# Fitting a nanobody to an ABM domain

How can one binder satisfy a surface that is greasy in some places and charged in others? This site, on an ABM domain-containing protein from Actinomycetota, combined an alanine-rich helix, aromatic side chains, and strands bearing both acidic and basic groups. A partner had to cover nonpolar surface without stranding charges away from water.

The target sequence: MAVIETHTFRLRAGADEEAFLQTDKLVQTAFIANQPGFVRRTTARGIDREWIVIVLWRSDADATAAAAVPHDSVAAFAGFTEAVATKRYTTLD

The starting nanobody: EVQLVESGGGLVQPGGSLRLSCAASGRTDSIDLMGWYRQAPGKGRELVAGIAVRVGKTGYADSVKGRFTISRDNAKNTLYLQMNSLRPEDTAVYYCAFADGRSASRWGGGWDYWGQGTLVTVSS

Modelled complex:
């Protein structure tokens, strides 16, 4: 069954939003697009400095396997964020 | 919970080897991600090796690929990191971490359970 992962967060105080967006693009192009079972990834700006990244995976196993893979772009992305919350949902269609 | 205790850190010369151990206790039946993070002075914490246990997949950072091996002993509930051909840039506090795969964050959060860390120093 396909799964949706959500990652909500705020940018750290003083974070450069342009640099964050460049890093977010690098995660997409250098890492997540190459992971088995990746389907789609969307980054959205919320209100009150909140952000969300939504990732669709073909299966729960694919999402879990990707979480075990280190990558420098992911570490750099993490350096911009605080108050991170993650959730995973199974699709019904 | 899960409690994690690392051991095996120390001072080693460049080119040397160390084997880190992470003993786990508590309820581990929901854990399907295990890994080793490190944090060098002045840097953020980074994942260097991970196992997706139920899938049977391992991953390594490019900087350690070919030199480090992650493994586990399921009977002893212990995670290992064999570190060979050590370099000064491997100097860091190493942490083991476990996660329920549904809750692990790759984007800025750590995993659910963390050990206290063990220091590895690679120096002449």
């Amino acid at each position: 069954m396909a799964v949706i992962e959500t990652h909500t967060f705020r940018l750290r105080a003083g974070a450069d939003e342009e640099a964050f967006l460049q890093t977010d693009k690098l995660v997409q192009t250098a890492f997540i697009a190459n992971q088995p079972g990746f389907v789609r990834r969307t980054t959205a700006r919320g209100i009150d400095r909140e952000w969300i990244v939504i990732v669709l995976w073909r299966s729960d196993a694919d999402a879990t396997a990707a979480a075990a893979v280190p990558h420098d772009s992911v570490a750099a992305f993490a350096g911009f964020t605080e108050a991170v919350a993650t959730k995973r949902y199974t699709t019904l269609d | 919970e899960v409690q994690l205790v690392e051991s095996g850190g120390g001072l080693v010369q460049p080119g040397g080897s160390l084997r880190l151990s992470c003993a786990a206790s508590g309820r581990t039946d929901s854990i399907d991600l295990m890994g080793w993070y490190r944090q060098a002075p002045g840097k953020g914490r980074e994942l260097v090796a991970g196992i997706a246990v139920r899938v049977g997949k391992t991953g390594y950072a490019d900087s350690v690929k070919g030199r480090f091996t992650i493994s586990r002993d399921n009977a002893k509930n212990t995670l290992y990191l064999q570190m060979n051909s050590l370099r000064p840039e491997d100097t860091a506090v190493y942490y083991c971490a476990f996660a329920d795969g549904r809750s692990a964050s790759r984007w800025g959060g750590g995993w659910d359970y963390w050990g206290q860390g063990t220091l590895v120093t690679v120096s002449s």

Residues are numbered sequentially along each chain, not by an antibody scheme. Every structure and every effect on binding was computed from a predicted interface, and none was measured. A script chose the mutations, applying them to the best design so far, which we will call the reference.

## Tryptophan in place of Gly59, phenylalanine in place of Ser105

With tryptophan at 59 in CDR2 and phenylalanine at 105 in CDR3, the design ranked far lower than the start. Gly59 had grazed the target's Ala68, Val69 and Pro70, and Ser105 its Val84 and Thr86. The mutant could not be placed reliably. Either ring may have been too bulky.

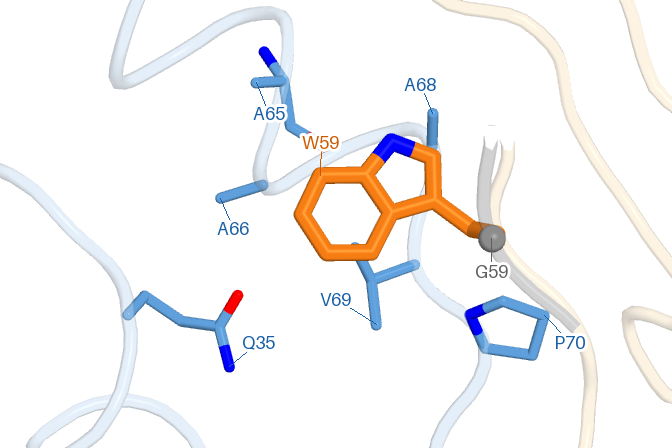
Tryptophan (orange) in place of Gly59 (gray), overlaid on the reference pose, with target residues including Ala68, Val69 and Pro70 in blue. Here and below, any dashes link polar atoms that lie close in one sampled model; the discussion ignores those that don't recur across predictions.

## Alanine in place of Ser105

Alanine at 105 had a neutral predicted effect and was not kept. Its faint contacts were with the target's Glu5, Ala67 and Arg88 instead of Val84 and Thr86, while the binder's Arg106 settled against target Thr86. The serine hydroxyl apparently contributed little.

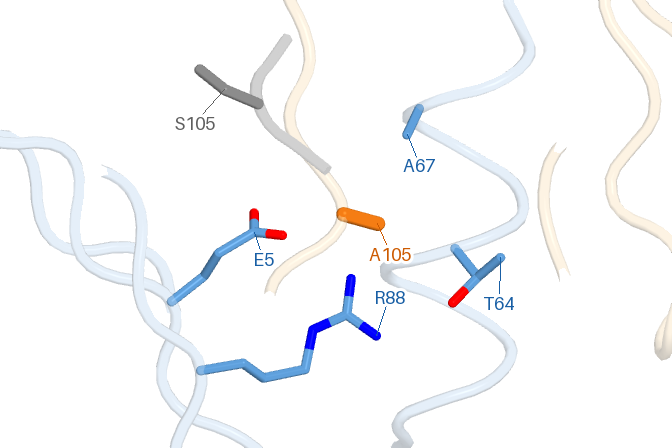
Alanine in place of Ser105, with target Glu5, Thr64, Ala67 and Arg88.

## Valine in place of Ala52, lysine in place of Arg106

Valine at 52 together with lysine at 106 ranked lower. In CDR2, Ala52 had rested on the target helix at Thr64 and Ala65. In CDR3, Arg106 had formed a salt bridge with target Glu5 and lain against Ala67, close to the like charge of Arg88. No dependable pose emerged, so crowding by valine and altered charge pairing both remained possible.

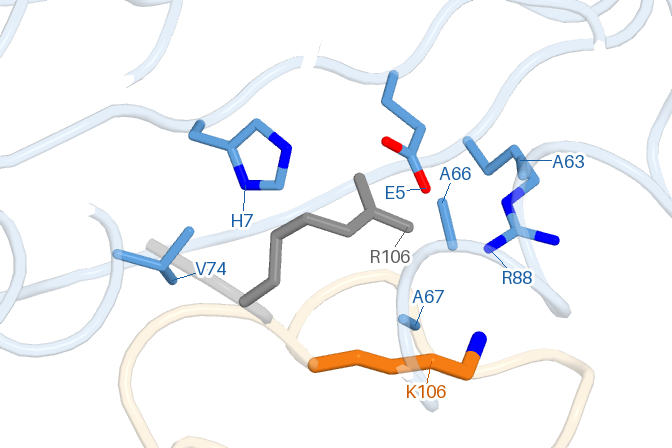
Lysine in place of Arg106, overlaid on the reference pose near target Glu5, Ala67 and Arg88.

## Proline in place of Gly50, isoleucine in place of Arg102

The predicted effect of proline at 50 and isoleucine at 102 was strongly negative. Gly50 in CDR2 had only brushed target Ala68, and Arg102 in CDR3 the target's Asp60, Lys87 and Arg88. Such light contacts explained little, and the new pose was uncertain. Proline might have distorted the nanobody's own backbone.

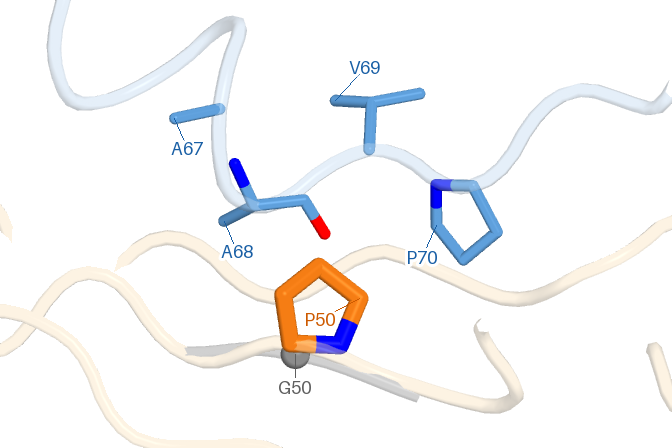
Proline in place of Gly50, overlaid on the reference pose near target Ala67 through Pro70.

## Leucine in place of Val55, tyrosine in place of Ala104

Leucine at 55 with tyrosine at 104 ranked higher, and this design became the reference. In CDR2, leucine sat on target Ala61 as valine had. In CDR3, Ala104 had hardly reached target Thr86, whereas tyrosine lay against target Arg88, their backbones joined by a hydrogen bond.

The pose also shifted. The binder's Arg54 now met target Ala61 and hydrogen-bonded to Thr64, although it approached the positive Arg88. Better seating of both loops plausibly explained the gain, but neither mutation could take sole credit.

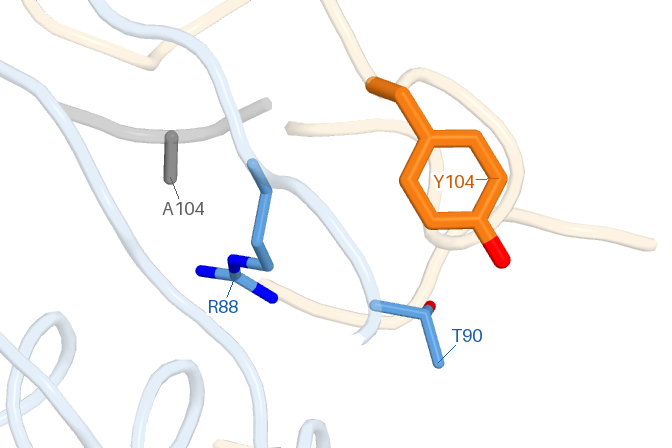
Tyrosine in place of Ala104, with target Arg88 and Thr90.

## Methionine in place of Gly108

Methionine at 108 in CDR3 had a negative predicted effect. Glycine had shared a backbone hydrogen bond with target Val84. Methionine exchanged this for nonpolar contact with the target's Phe77 and Val84, and the binder's Tyr104 picked up target Lys87. Added contact evidently did not guarantee a better fit.

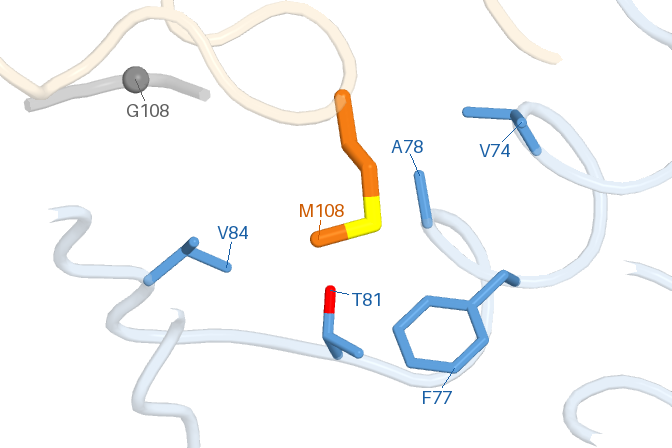
Methionine in place of Gly108, with target Val74, Phe77 and Val84.

## Tryptophan in place of Arg54

The design with tryptophan at 54 ranked far lower. This CDR2 arginine had leaned on the target's Asp60 and Ala61, forming a salt bridge to Asp60 and a hydrogen bond to Thr64. Tryptophan gave no trustworthy pose. Since its neutral ring cannot form a salt bridge, the likely reading was that arginine's polar bonds outweighed any repulsion from target Arg88.

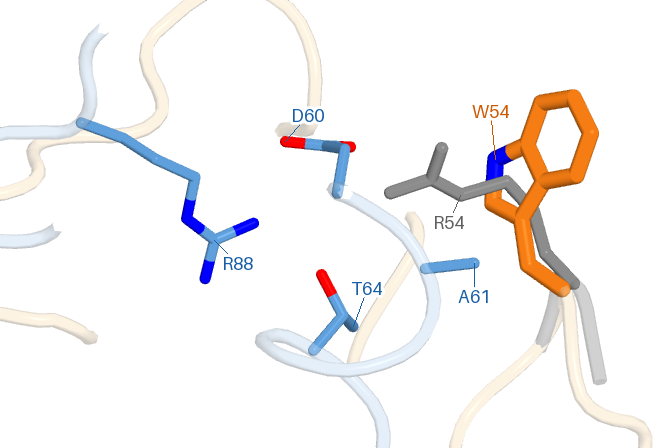
Tryptophan in place of Arg54, overlaid on the reference pose near target Asp60, Ala61, Thr64 and Arg88.

## Leucine in place of Ala52, isoleucine in place of Arg54

For leucine at 52 and isoleucine at 54, the predicted effect was large and negative. The complex was too uncertain to interpret, but isoleucine could not have kept arginine's bonds to target Asp60 and Thr64. Leucine may also have overfilled alanine's space against target Thr64 and Ala65.

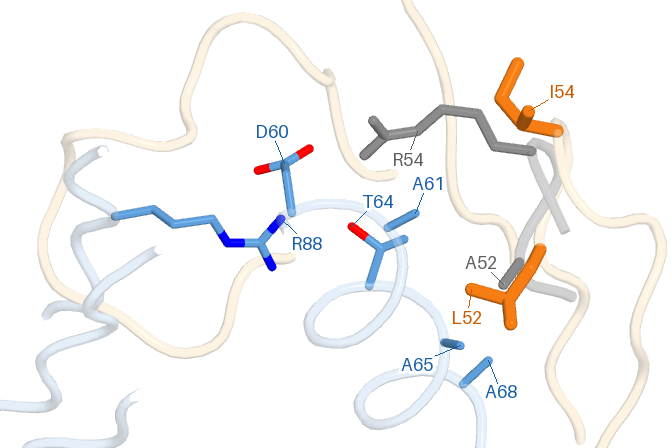
Isoleucine in place of Arg54 and leucine in place of Ala52, overlaid on the reference pose near target Asp60, Thr64 and Ala65.

## Leucine in place of Gly59, glycine in place of Ser105

Combining leucine at 59 with glycine at 105 gave a much lower rank. Gly59 had skimmed target Ala68 through Pro70, and Ser105 now rested on target Lys87. No reliable arrangement was found for the mutant. Crowding at 59, a loosened CDR3, or both could have been responsible.

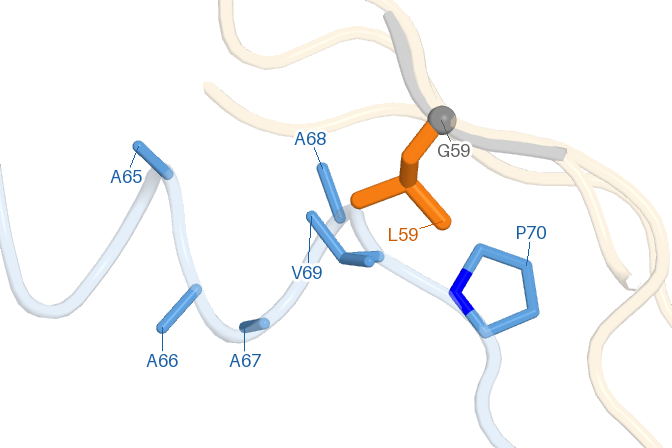
Leucine in place of Gly59, overlaid on the reference pose near target Ala65 through Pro70.

## Tyrosine in place of Ile51, alanine in place of Tyr104

Tyrosine at 51 with alanine at 104 ranked about level with the reference, which stayed. Either residue at CDR2 position 51 just grazed target Ala68. Alanine gave up tyrosine's packing and backbone bond with target Arg88, leaving a light touch on Thr86. Tyr104 therefore seemed dispensable, unless the mutation at 51 compensated for its loss.

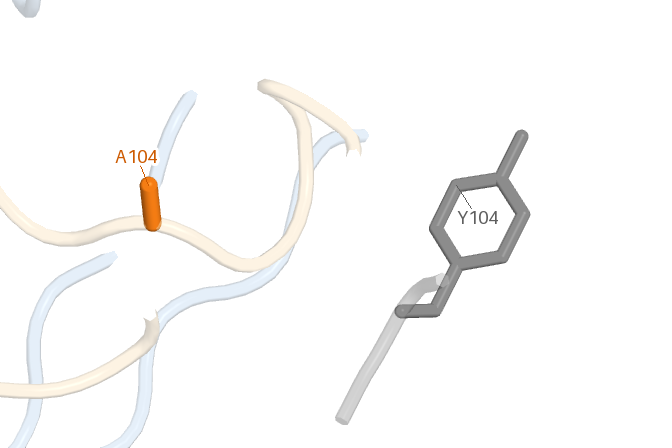
Alanine in place of Tyr104, with no target residue near enough to be drawn.

## Leucine in place of Trp111

Leucine at 111 had a strongly negative predicted effect. This CDR3 tryptophan had made only glancing contact with target Ala67, yet without it the binder had no dependable pose. The contacts did not explain this; perhaps the ring supported the loop's shape.

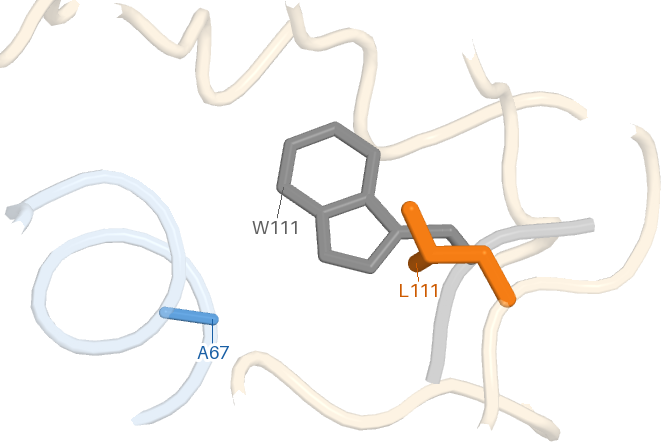
Leucine in place of Trp111, with target Ala67.

## Threonine in place of Ser105

Threonine at 105 had a positive predicted effect and was carried forward. Both serine and threonine lay against target Lys87, so no new partner accounted for the gain. Threonine keeps the hydroxyl and adds a methyl branch, which may have steadied the backbone or improved the existing fit.

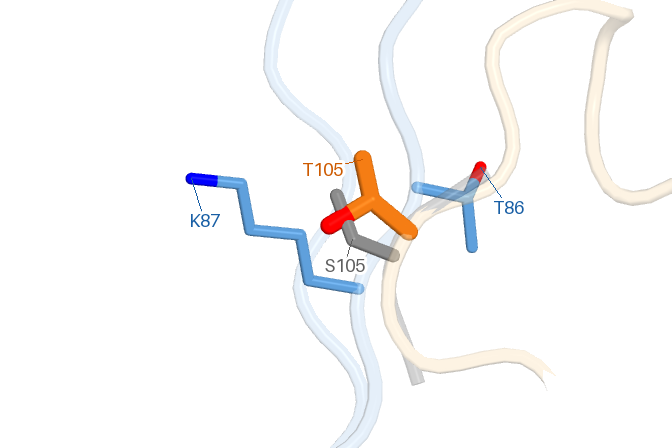
Threonine in place of Ser105, with target Thr86 and Lys87.

## Methionine in place of Leu33, serine in place of Gly50

Methionine at 33 plus serine at 50 ranked far lower than the new reference. Leu33 in CDR1 had covered the target helix at Thr64, Ala67 and Ala68, with Gly50 just reaching Ala68. The mutant's placement was uncertain. A close fit around target Ala68 may have left little room for either change of shape.

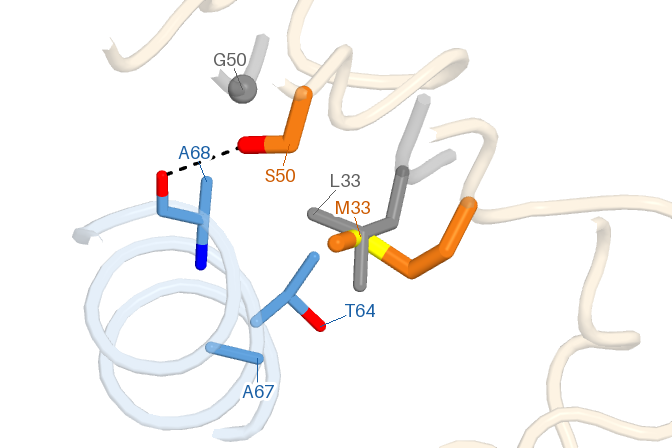
Methionine in place of Leu33 and serine in place of Gly50, with target Thr64, Ala67 and Ala68.

## Methionine in place of Gly108, with Thr105 present

On this reference, methionine at 108 again ranked lower. Here glycine had no consistent target contact, and methionine scarcely reached target Val84, while the binder's Arg106 gained contact with target Thr86. With no backbone bond to lose this time, the result suggested that the loop accommodated the long side chain poorly.

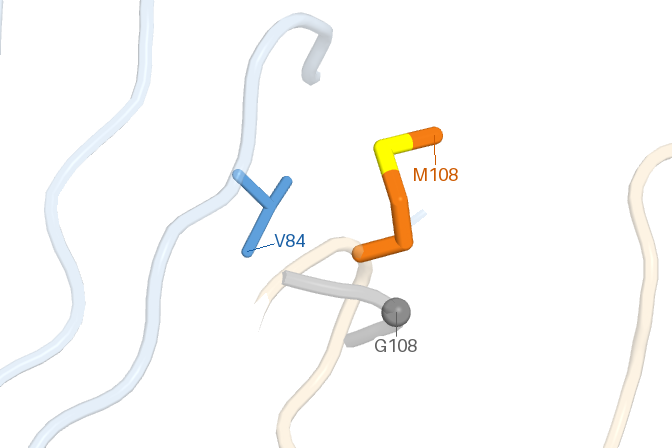
Methionine in place of Gly108, with target Val84.

## Serine in place of Gly59, threonine in place of Gly101

The predicted effect was negative for serine at 59 with threonine at 101. Serine pressed on target Val69, where glycine had brushed Ala68 and Pro70. In CDR3, threonine lost glycine's faint contact with target Asp60. The binder's Asp32 gained target Thr64, but its Ala52 and Leu55 lost their packing on target Thr64 and Ala61, respectively. CDR2 may have gained one contact at the expense of its seat on the helix.

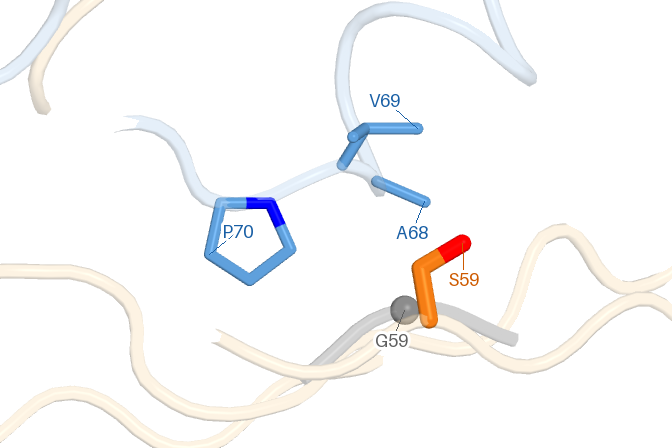
Serine in place of Gly59, with target Ala68, Val69 and Pro70.

## Proline in place of Asp32, phenylalanine in place of Tyr104

With proline at 32 and phenylalanine at 104, the design ranked much lower. Proline removed a CDR1 negative charge near target Asp60 and grazed Thr64. Phenylalanine, like tyrosine in this reference, only skimmed the target strand around Thr86 and Arg88.

Elsewhere, the binder's Arg54 lost its salt bridge to target Asp60, along with its closeness to Arg88, and the binder's Arg106 lost a backbone hydrogen bond to target Thr86. The broken bonds probably outweighed the relief from like charges.

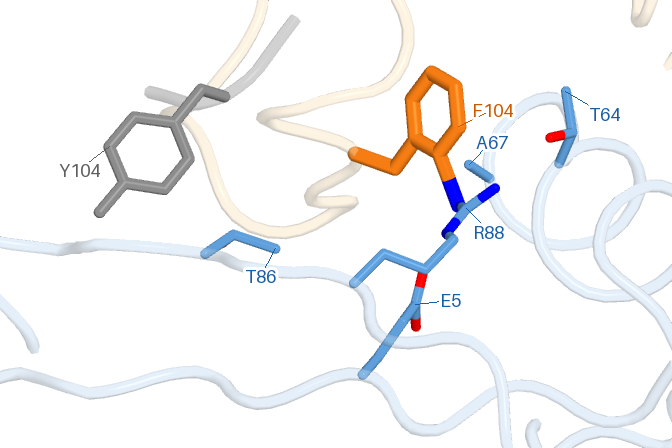
Phenylalanine in place of Tyr104, with target Thr64, Thr86 and Arg88.

## Serine in place of Arg106, methionine in place of Gly108

Serine at 106 with methionine at 108 ranked far higher and became the reference. Arg106 had made a backbone bond to target Thr86 but held its charge near Arg88. Serine touched that area only lightly. Methionine, where glycine had lacked a steady partner, nestled against the target's His7, Phe77 and Val84.

The binder's Trp107 gained a hydrogen bond to target His7, its Thr105 a backbone hydrogen bond to target Arg88, and its Tyr104 contact with target Lys87. In exchange, its Ala52 and Trp107 lost packing on target Thr64 and Ala85, respectively.

Methionine alone had ranked lower on this same reference, so the residue at 106 mattered. A small, neutral side chain plausibly let the loop settle and methionine reach the hydrophobic patch, though serine was never tested alone.

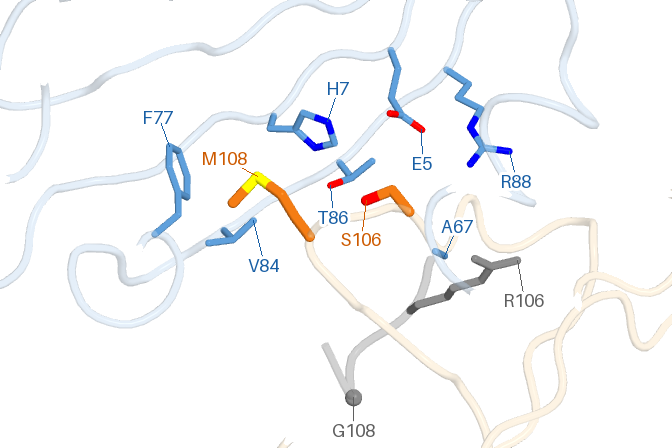
Serine in place of Arg106 and methionine in place of Gly108, with target His7, Phe77, Val84 and Arg88.

## Tyrosine in place of Arg54, glycine in place of Ser106

Tyrosine at 54 and glycine at 106 had a large negative predicted effect. Tyrosine kept contact with target Ala61 but lost arginine's bonds to Asp60 and Thr64. Glycine, like serine, made only faint contacts. The binder's Tyr104 and Trp107 also lost packing on target Lys87 and Phe31, respectively. The missing salt bridge fitted the earlier results at 54, although a more flexible CDR3 could have contributed.

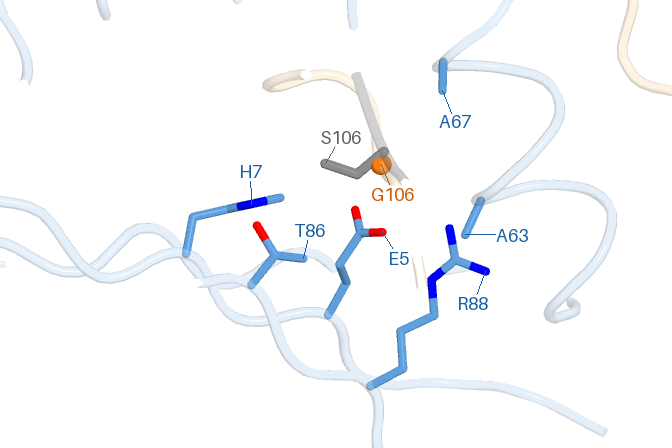
Glycine in place of Ser106, with target Glu5, His7, Thr86 and Arg88.

## Tryptophan in place of Ala52

Tryptophan at 52 ranked far lower. Alanine had sat directly against target Ala65, and the mutant yielded no credible pose. As with valine and leucine earlier, the simplest inference was lack of room, this time without a second mutation to cloud it.

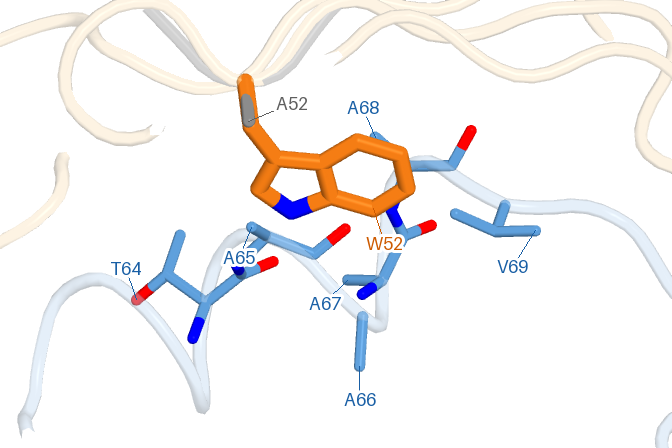
Tryptophan in place of Ala52, overlaid on the reference pose near target Thr64 through Val69.

## What this target wants from a binder

The best design carried leucine in place of Val55, tyrosine in place of Ala104, threonine in place of Ser105, serine in place of Arg106 and methionine in place of Gly108. It ranked far higher than the start, and its interface was predicted with confidence.

Its sequence: EVQLVESGGGLVQPGGSLRLSCAASGRTDSIDLMGWYRQAPGKGRELVAGIAVRLGKTGYADSVKGRFTISRDNAKNTLYLQMNSLRPEDTAVYYCAFADGRSYTSWMGGWDYWGQGTLVTVSS

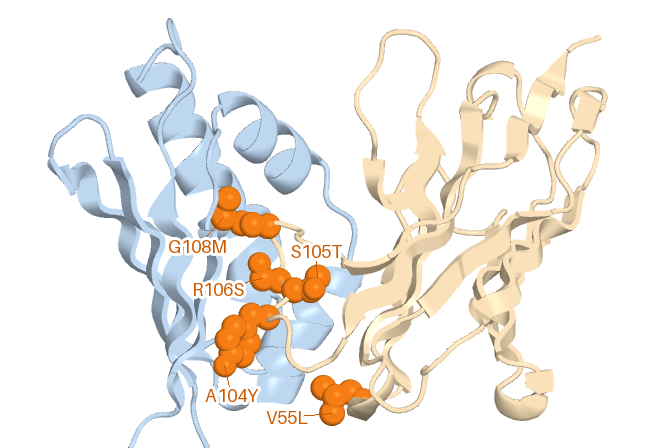
The whole final complex, with the target pale blue, the binder pale orange and the side chains that differ from the start as orange spheres.

Along the target helix, the predictions favored close nonpolar contact from the binder's Leu33, a small Ala52 and Leu55, with Arg54 bonding to target Asp60 and Thr64. The binder's framework residues Leu47 and Ala61 covered target Pro70, and its Lys57 hydrogen-bonded to target Gln35.

In CDR3, they favored Thr105 against the target strand, beside a seemingly less essential Tyr104, and small, neutral Ser106 paired with hydrophobic Met108. Trp107, never mutated, appeared to anchor the loop among the target's His7, Val27, Phe31, Ile32, Ala66, Val74 and Phe77.

The predictions disfavored replacing the binder's Arg54 or Trp111, enlarging Ala52, and adding Met108 while Arg106 remained. They also leaned toward keeping glycine at 50 and 59, although those positions were changed only alongside other mutations.